Changes to a minibinder against an HTH arsR-type domain-containing protein

The target was an HTH arsR-type domain-containing protein.

Target sequence: MINQVDFFKCLSDQTRLNILKLVLNKQNICVCELTEQLELSQPKISRHLALLRTHGVLLDERKGQWVYYSLNPDLPVWALDILKVIENDESETRIKQQDQLFITTTCCD

Starting binder sequence: SSSSSISSIIEKLKELYLKAEKKGWKNAKKIGAMYYGLKAVAEENEDSDEEAIKKVAKLAQKAMEKLIEEEED

This is the structural model for those sequences.
């Protein structure tokens, strides 16, 4: 179970906040899509994802040759309450119109 | 500028926690976890993370305020 200090350390980086916002809005996102959306190198994104996964904030799952990330649903309720605020705070992130939602990246096959 | 410092935001979080604790609200433990976690991170912060810490502290304040609203209804 993640403690509150480790949780807030995980959130105390702008890149990780951006990653979390995307994961919360997409619910399941591959590393390639994160690099495209955030316009950062894959090694930089992967380092942040490893930290978030190691502390149990995100879960990873292999689907074919790609790794996908999603929120860990077993986080403590106080942590989920914080993440819910993150999801809503800068949102209009349902900017994805139906036609934009069907745009897939080639990095996920 | 007039933007809040990390210390002033943490003091606000402390006030919210102490209020919840004095009232004996069921959410006091969750609010305490948020306060003590951010207090510890702010005390050992690194210069490169100051703006992110401020953002997280303000997000925690919003979460605490929602929990307090639930208790006051």
């Amino acid at each position: 179970m993640i403690n509150q200090v480790d949780f807030f350390k995980c959130l105390s980086d702008q890149t990780r906040l951006n990653i979390l916002k995307l994961v919360l809005n997409k619910q399941n996102i591959c590393v390639c899509e994160l690099t495209e959306q955030l316009e950062l190198s894959q090694p930089k994104i992967s380092r942040h994802l490893a930290l978030l996964r190691t502390h149990g904030v995100l879960l990873d799952e292999r689907k074919g040759q790609w790794v996908y990330y999603s929120l860990n649903p077993d986080l403590p309720v106080w942590a989920l309450d914080i993440l819910k605020v993150i999801e809503n705070d800068e949102s209009e992130t349902r900017i994805k119109q139906q036609d934009q939602l069907f745009i897939t990246t080639t990095c996920c096959d | 500028s007039s933007s809040s410092s990390i210390s002033s935001i943490i003091e606000k979080l402390k006030e919210l926690y102490l209020k919840a604790e004095k009232k004996g609200w069921k959410n006091a433990k969750k609010i305490g976890a948020m306060y003590y976690g951010l207090k510890a991170v702010a005390e050992e912060n690194e210069d490169s993370d100051e703006e992110a810490i401020k953002k997280v502290a303000k997000l925690a304040q919003k979460a605490m305020e929602k929990l307090i609203e639930e208790e006051e209804d």

All structures and shifts in binding described here were predicted by computation, and none was measured.

For A40->S with V56->L, predicted binding was lower than that of the starting design, which remained the incumbent. Binder position 40, in helix 2, only grazed target V5 either way. In helix 3, V56 had rested against target F8, L11 and L17. Leucine traded F8 for target S12, suggesting a poorer fit to this hydrophobic patch.

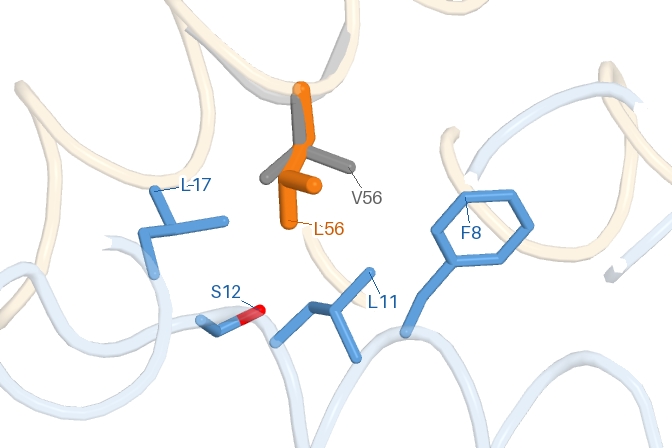
V56->L beside target F8, L11, S12 and L17, with the old side chain gray, the new one orange and target residues blue. Each close-up shows one of several predicted models, with close polar atoms joined by dashes; the text counts only contacts that most of the models share.

A63->N with L67->H yielded a binder predicted to grip the target far less firmly than the incumbent. In helix 3, N63 leaned on target V85 and H67 hydrogen-bonded to target D81, where both positions had made only faint contact. Losses elsewhere, including binder M34 against target W78, may have outweighed these gains.

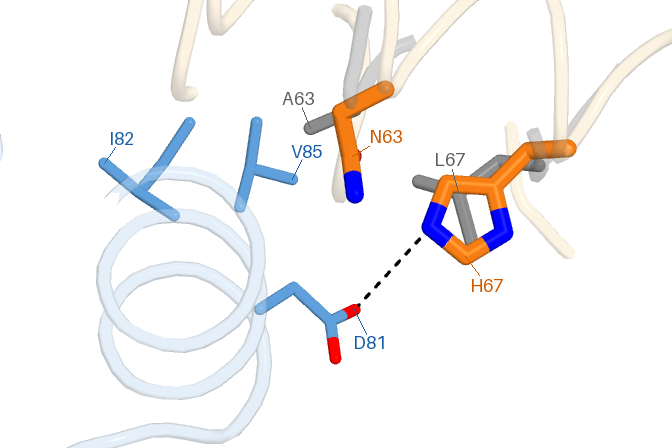
A63->N and L67->H with target D81, I82 and V85.

Incorporating L38->T and V56->L sharply reduced predicted affinity. Both original side chains had lain against target F8, and the candidate could not be placed reliably on the target. A shorter, more polar threonine might cover that aromatic ring poorly, compounding any cost of the leucine.

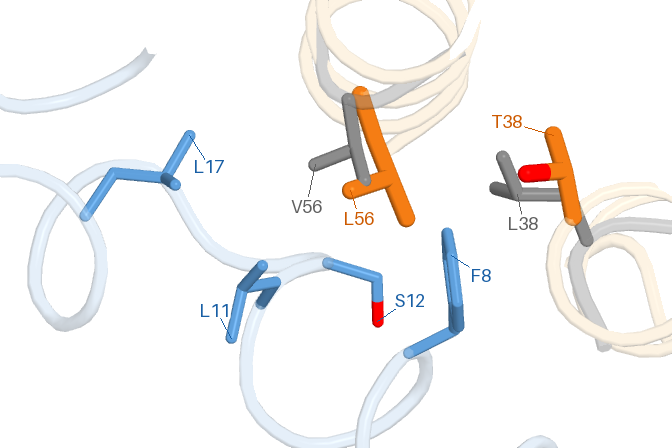
V56->L and L38->T with target F8, L11, S12 and L17.

Introduced into the incumbent, E44->S and A63->E produced a loss in computed binding. Serine removed a binder loop's salt bridge to target K9. E63 reached target V85 but brought its negative charge close to target D81, a plausible source of repulsion.

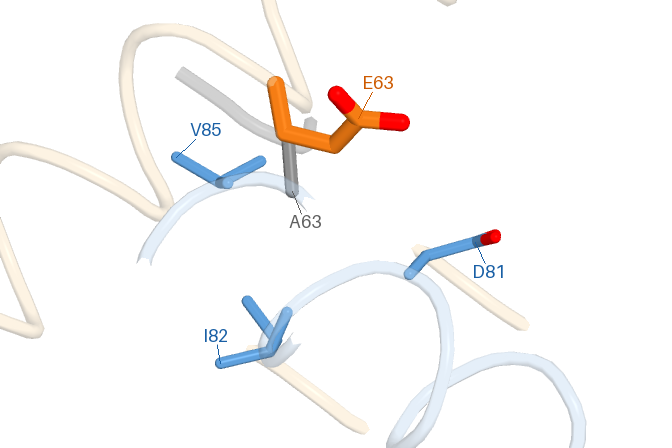
A63->E near target D81, I82 and V85.

The binder with I53->R and V56->E was a much weaker predicted hit than the incumbent. I53 had only brushed target S12, whereas V56 had sat among target F8, L11 and L17. No dependable bound arrangement emerged, perhaps because burying a charge among those nonpolar side chains is costly.

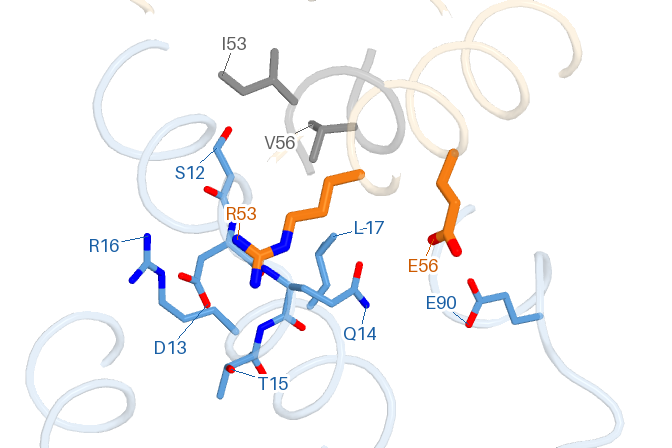
V56->E and I53->R laid onto the earlier design's pose, with target residues including S12, D13, Q14 and L17.

For the K55->Q and L67->Y candidate, binding was expected to be stronger than the incumbent's. Q55 preserved the lysine's hydrogen bond to target Q14 and its contact with target L17. Y67 lay against target D81 and hydrogen-bonded to it, where leucine had hardly reached, although binder K30 lost its salt bridge to that aspartate. Neither change could be credited alone, and both were carried forward.

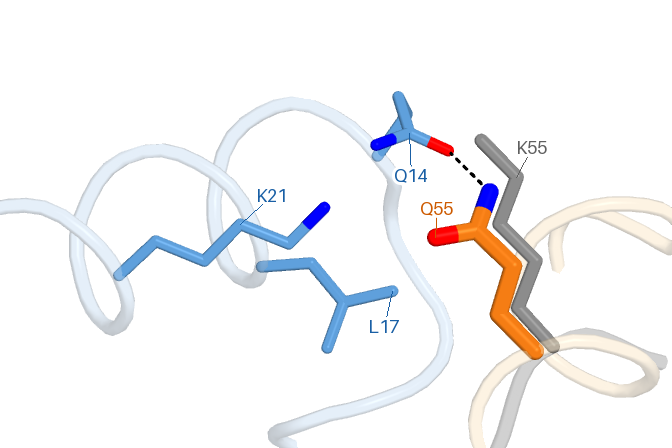
K55->Q with target Q14, L17 and K21.

For V56->I with Y67->F, predicted binding was much lower than the new incumbent's. I56 met the same target residues as valine, with an extra carbon to accommodate. F67 stayed against target D81 but lacked the hydroxyl for a hydrogen bond. Crowding, the missing bond or both could have been responsible.

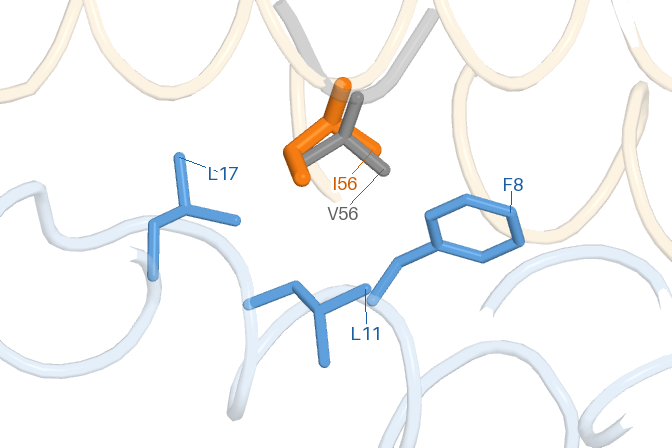
V56->I among target F8, L11 and L17.

V56->M with Y67->F gave a binder modelled to hold the target far less firmly than the incumbent. Its placement was too uncertain to assign contacts. Phenylalanine again could not hydrogen-bond to target D81, and methionine may have been too long for valine's site by target F8, L11 and L17.

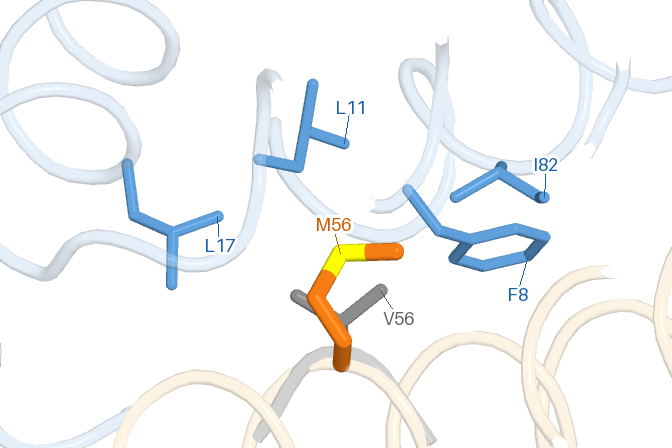
V56->M with target F8, L11, L17 and I82.

Incorporating I53->L and L59->Y boosted predicted affinity. In helix 3, L53 settled against target S12, which isoleucine had only skimmed. Y59 kept leucine's contacts with target V85 and I86 and added a hydrogen bond to target D89, as suits a ring tipped with a hydroxyl. Binder Q55 also gained a hydrogen bond to target K21. The pair entered the incumbent, their separate contributions unknown.

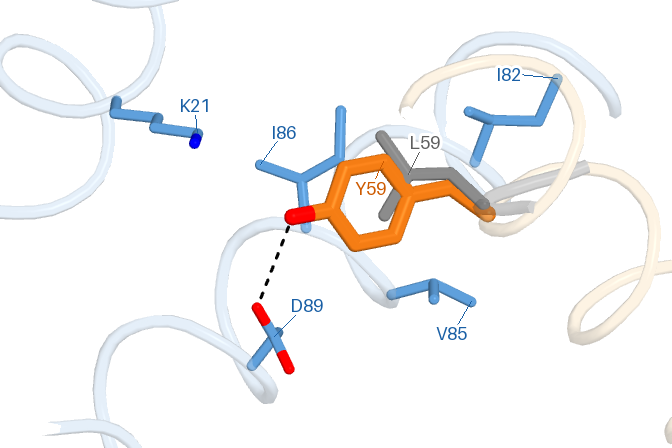
L59->Y with target K21, I82, V85, I86 and D89.

Made in this new incumbent, G37->S and D49->T produced a loss in predicted binding. S37 pressed against target Q4, V5 and F8, which glycine had scarcely touched. Its helix 2 neighbours lost contacts with target W78 and F8, as though the added side chain propped the helix away. In the binder loop, T49 lost the backbone hydrogen bond to target S12.

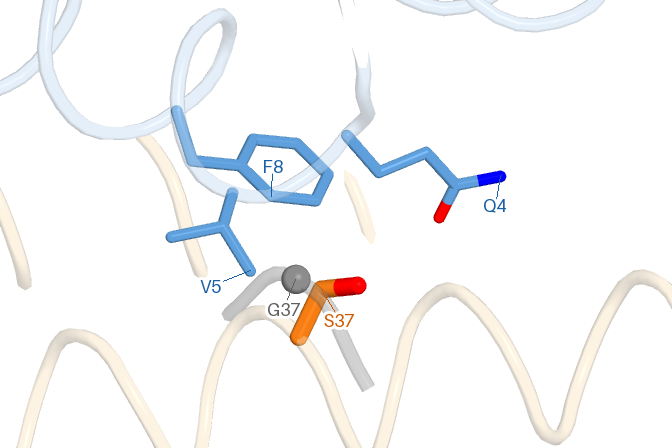
G37->S facing target Q4, V5 and F8.

The binder with Y59->A and A63->V was predicted to be a hit comparable to the incumbent, and was not adopted. A59 still met target V85 and I86 but lost D89, while V63 added target D81 to alanine's contact with I82. Either the changes offset each other or the tyrosine mattered less than its contacts implied.

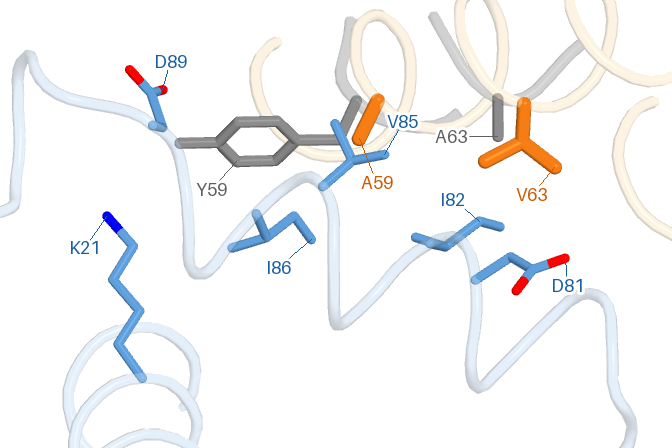
Y59->A and A63->V with target D81, I82, V85, I86 and D89.

For the L38->M and E44->D candidate, expected binding was on par with the incumbent's, and neither change was kept. Methionine, also hydrophobic, took over leucine's contact with target F8. The shorter D44 lost the salt bridge to target K9, hinting that this link contributed little.

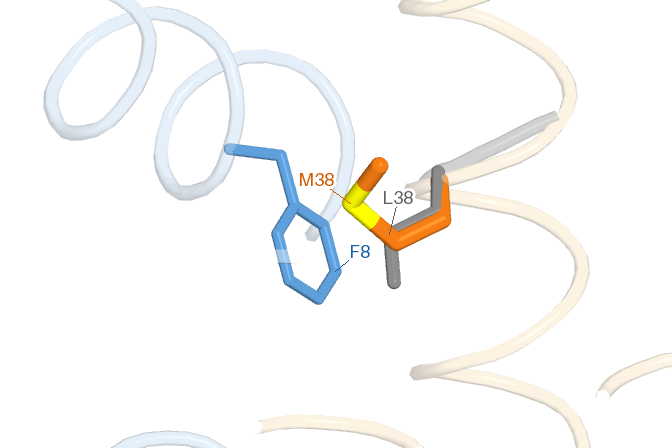
L38->M beside target F8.

For M34->E with A52->G, computed binding was much lower. E34 kept methionine's contact with target I82 but lost W78, whose ring probably suits a nonpolar partner. A52 had fitted against target S12 and D13, which glycine only grazed, and binder Q55 lost its hydrogen bonds to the target. Glycine's flexibility may also have loosened helix 3.

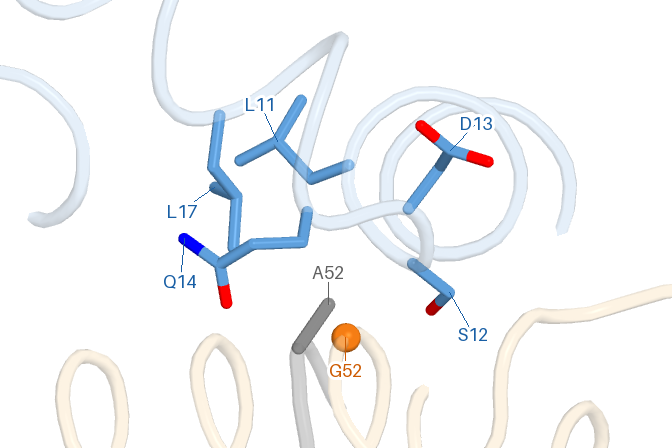
A52->G with target L11, S12, D13, Q14 and L17.

G37->A with A52->H yielded a binder predicted to grip far less firmly than the incumbent. A37 made fuller contact with target Q4, V5 and F8, and H52 added a hydrogen bond to target Q14. However, binder V41 left target F8, and binder D49 and L53 lost their hold on target S12. The extra bulk seemed to displace neighbouring contacts.

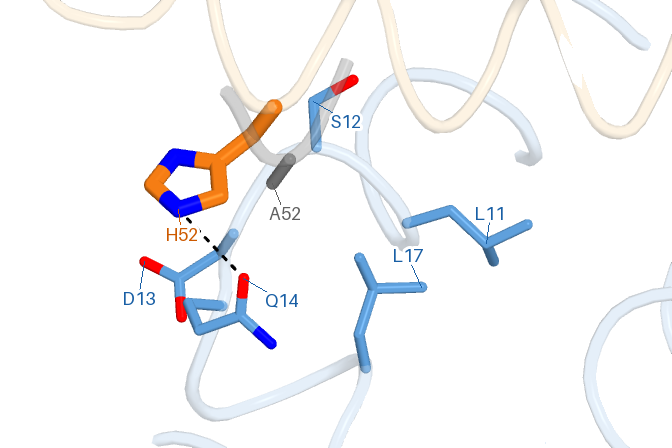
A52->H with target L11, S12, D13, Q14 and L17.

Incorporating G37->V and A63->Y greatly reduced modelled affinity. V37 bore on target Q4, V5 and F8, and Y63 extended from target I82 to D81. Meanwhile binder K30, A33 and M34 all came away from target W78, suggesting that one or both larger side chains unseated helix 2.

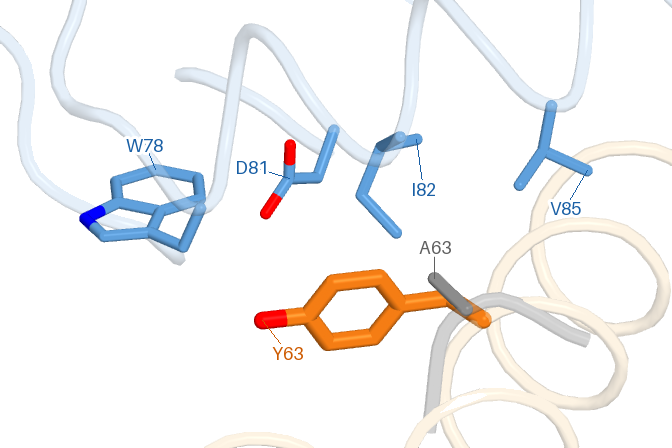
A63->Y with target W78, D81, I82 and V85.

Introduced into the incumbent, V41->A and A52->F produced a loss in predicted binding. A41 hardly reached target V5, F8 and K9, which valine had covered. F52 gained contact with target Q14, but binder D49 and Q55 lost their hydrogen bonds to the target, again consistent with crowding.

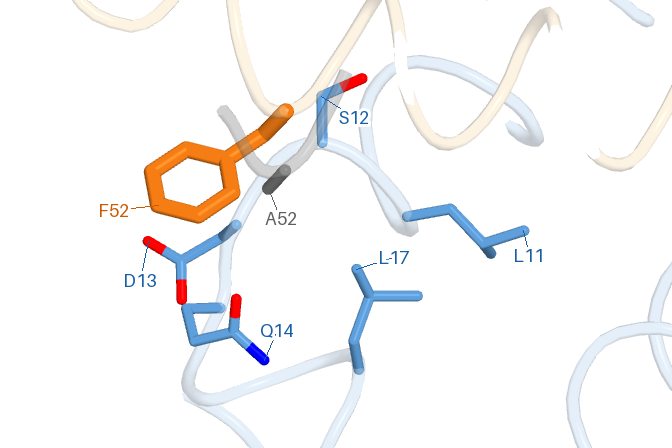
A52->F with target L11, S12, D13, Q14 and L17.

The binder with A52->G and Y59->V was a weaker predicted hit than the incumbent. Glycine again gave up close contact with target S12 and D13, while V59 gained target I82 and lost the hydrogen bond to D89. Since an earlier candidate had tolerated losing the tyrosine, the glycine seemed the likelier cause.

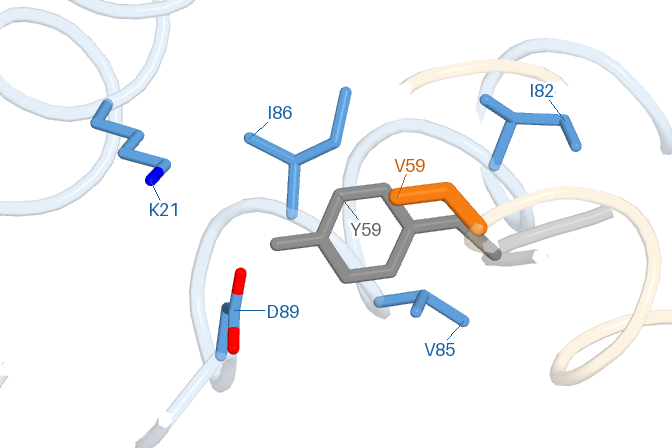
Y59->V with target K21, I82, V85, I86 and D89.

For the E44->G and V56->A candidate, binding was expected to match that of the incumbent, which was retained. G44 lost the salt bridge to target K9, and A56 kept target L11 but not F8 or L17. Binder A60 picked up target F8, possibly compensating. Position 56 appeared to tolerate shrinking better than growing.

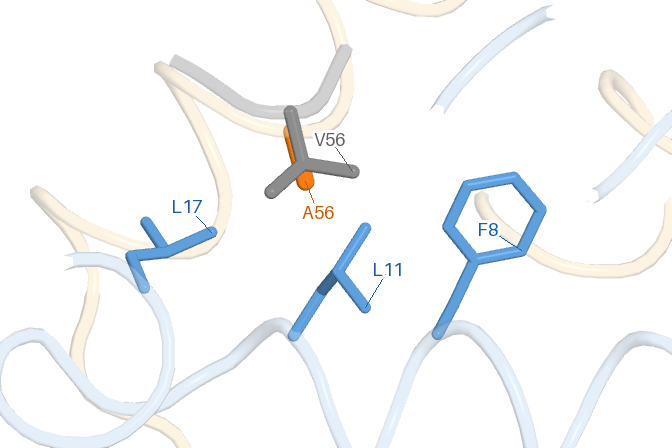
V56->A among target F8, L11 and L17.

For E44->D with S48->V, predicted binding was steady, and the incumbent stayed. Of these binder loop residues, D44 only brushed target K9, without the salt bridge, while V48 met target S12 more closely than serine had. Binder V41 lost target F8. These effects were apparently small or cancelled out.

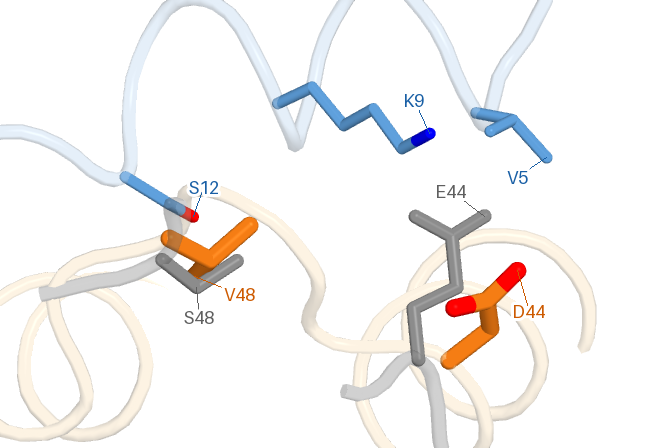
E44->D and S48->V with target V5, K9 and S12.

The best design overall carried I53->L, K55->Q, L59->Y and L67->Y, and was predicted to bind far more strongly than the starting design.

Final binder sequence: SSSSSISSIIEKLKELYLKAEKKGWKNAKKIGAMYYGLKAVAEENEDSDEEALKQVAKYAQKAMEKYIEEEED

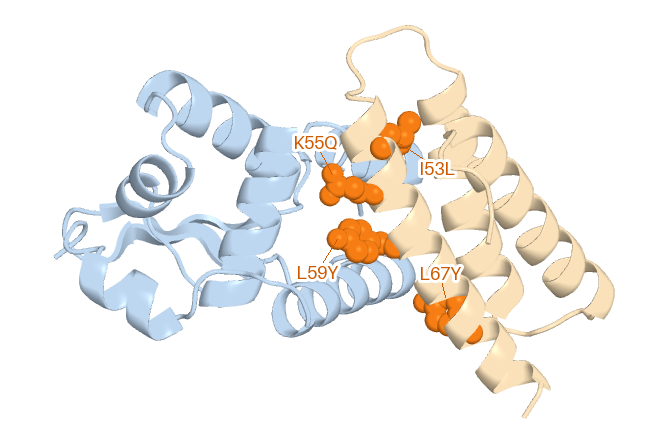
The whole final complex, with the target pale blue, the binder pale orange and side chains that differ from the start as orange spheres.

Because changes came in pairs, the preferences of individual positions remained inferences. The predictions favored a close-fitting hydrophobic core, with binder L38, V41 and V56 around target F8, and binder K30, A33 and M34 against target W78. Methionine was tolerated at binder position 38 and alanine at 56. Tight spots on the binder favored small residues: glycine at 37, alanine at 52, and alanine or possibly valine at 63.

Around that core, the predictions favored binder L53 and the D49 backbone against target S12, together with neutral side chains that both make close contact and hydrogen-bond. These were binder Q55 toward target Q14 and K21, binder Y67 toward target D81 and, less certainly, binder Y59 toward target D89. The salt bridge from binder E44 to target K9 appeared dispensable. The predictions argued against a binder with any side chain at 37, glycine or a ring at 52, anything larger than valine or charged at 56, polar replacements at 34 or 38, a shorter side chain at 41, polar or bulky residues at 63, or no hydroxyl on the ring at 67.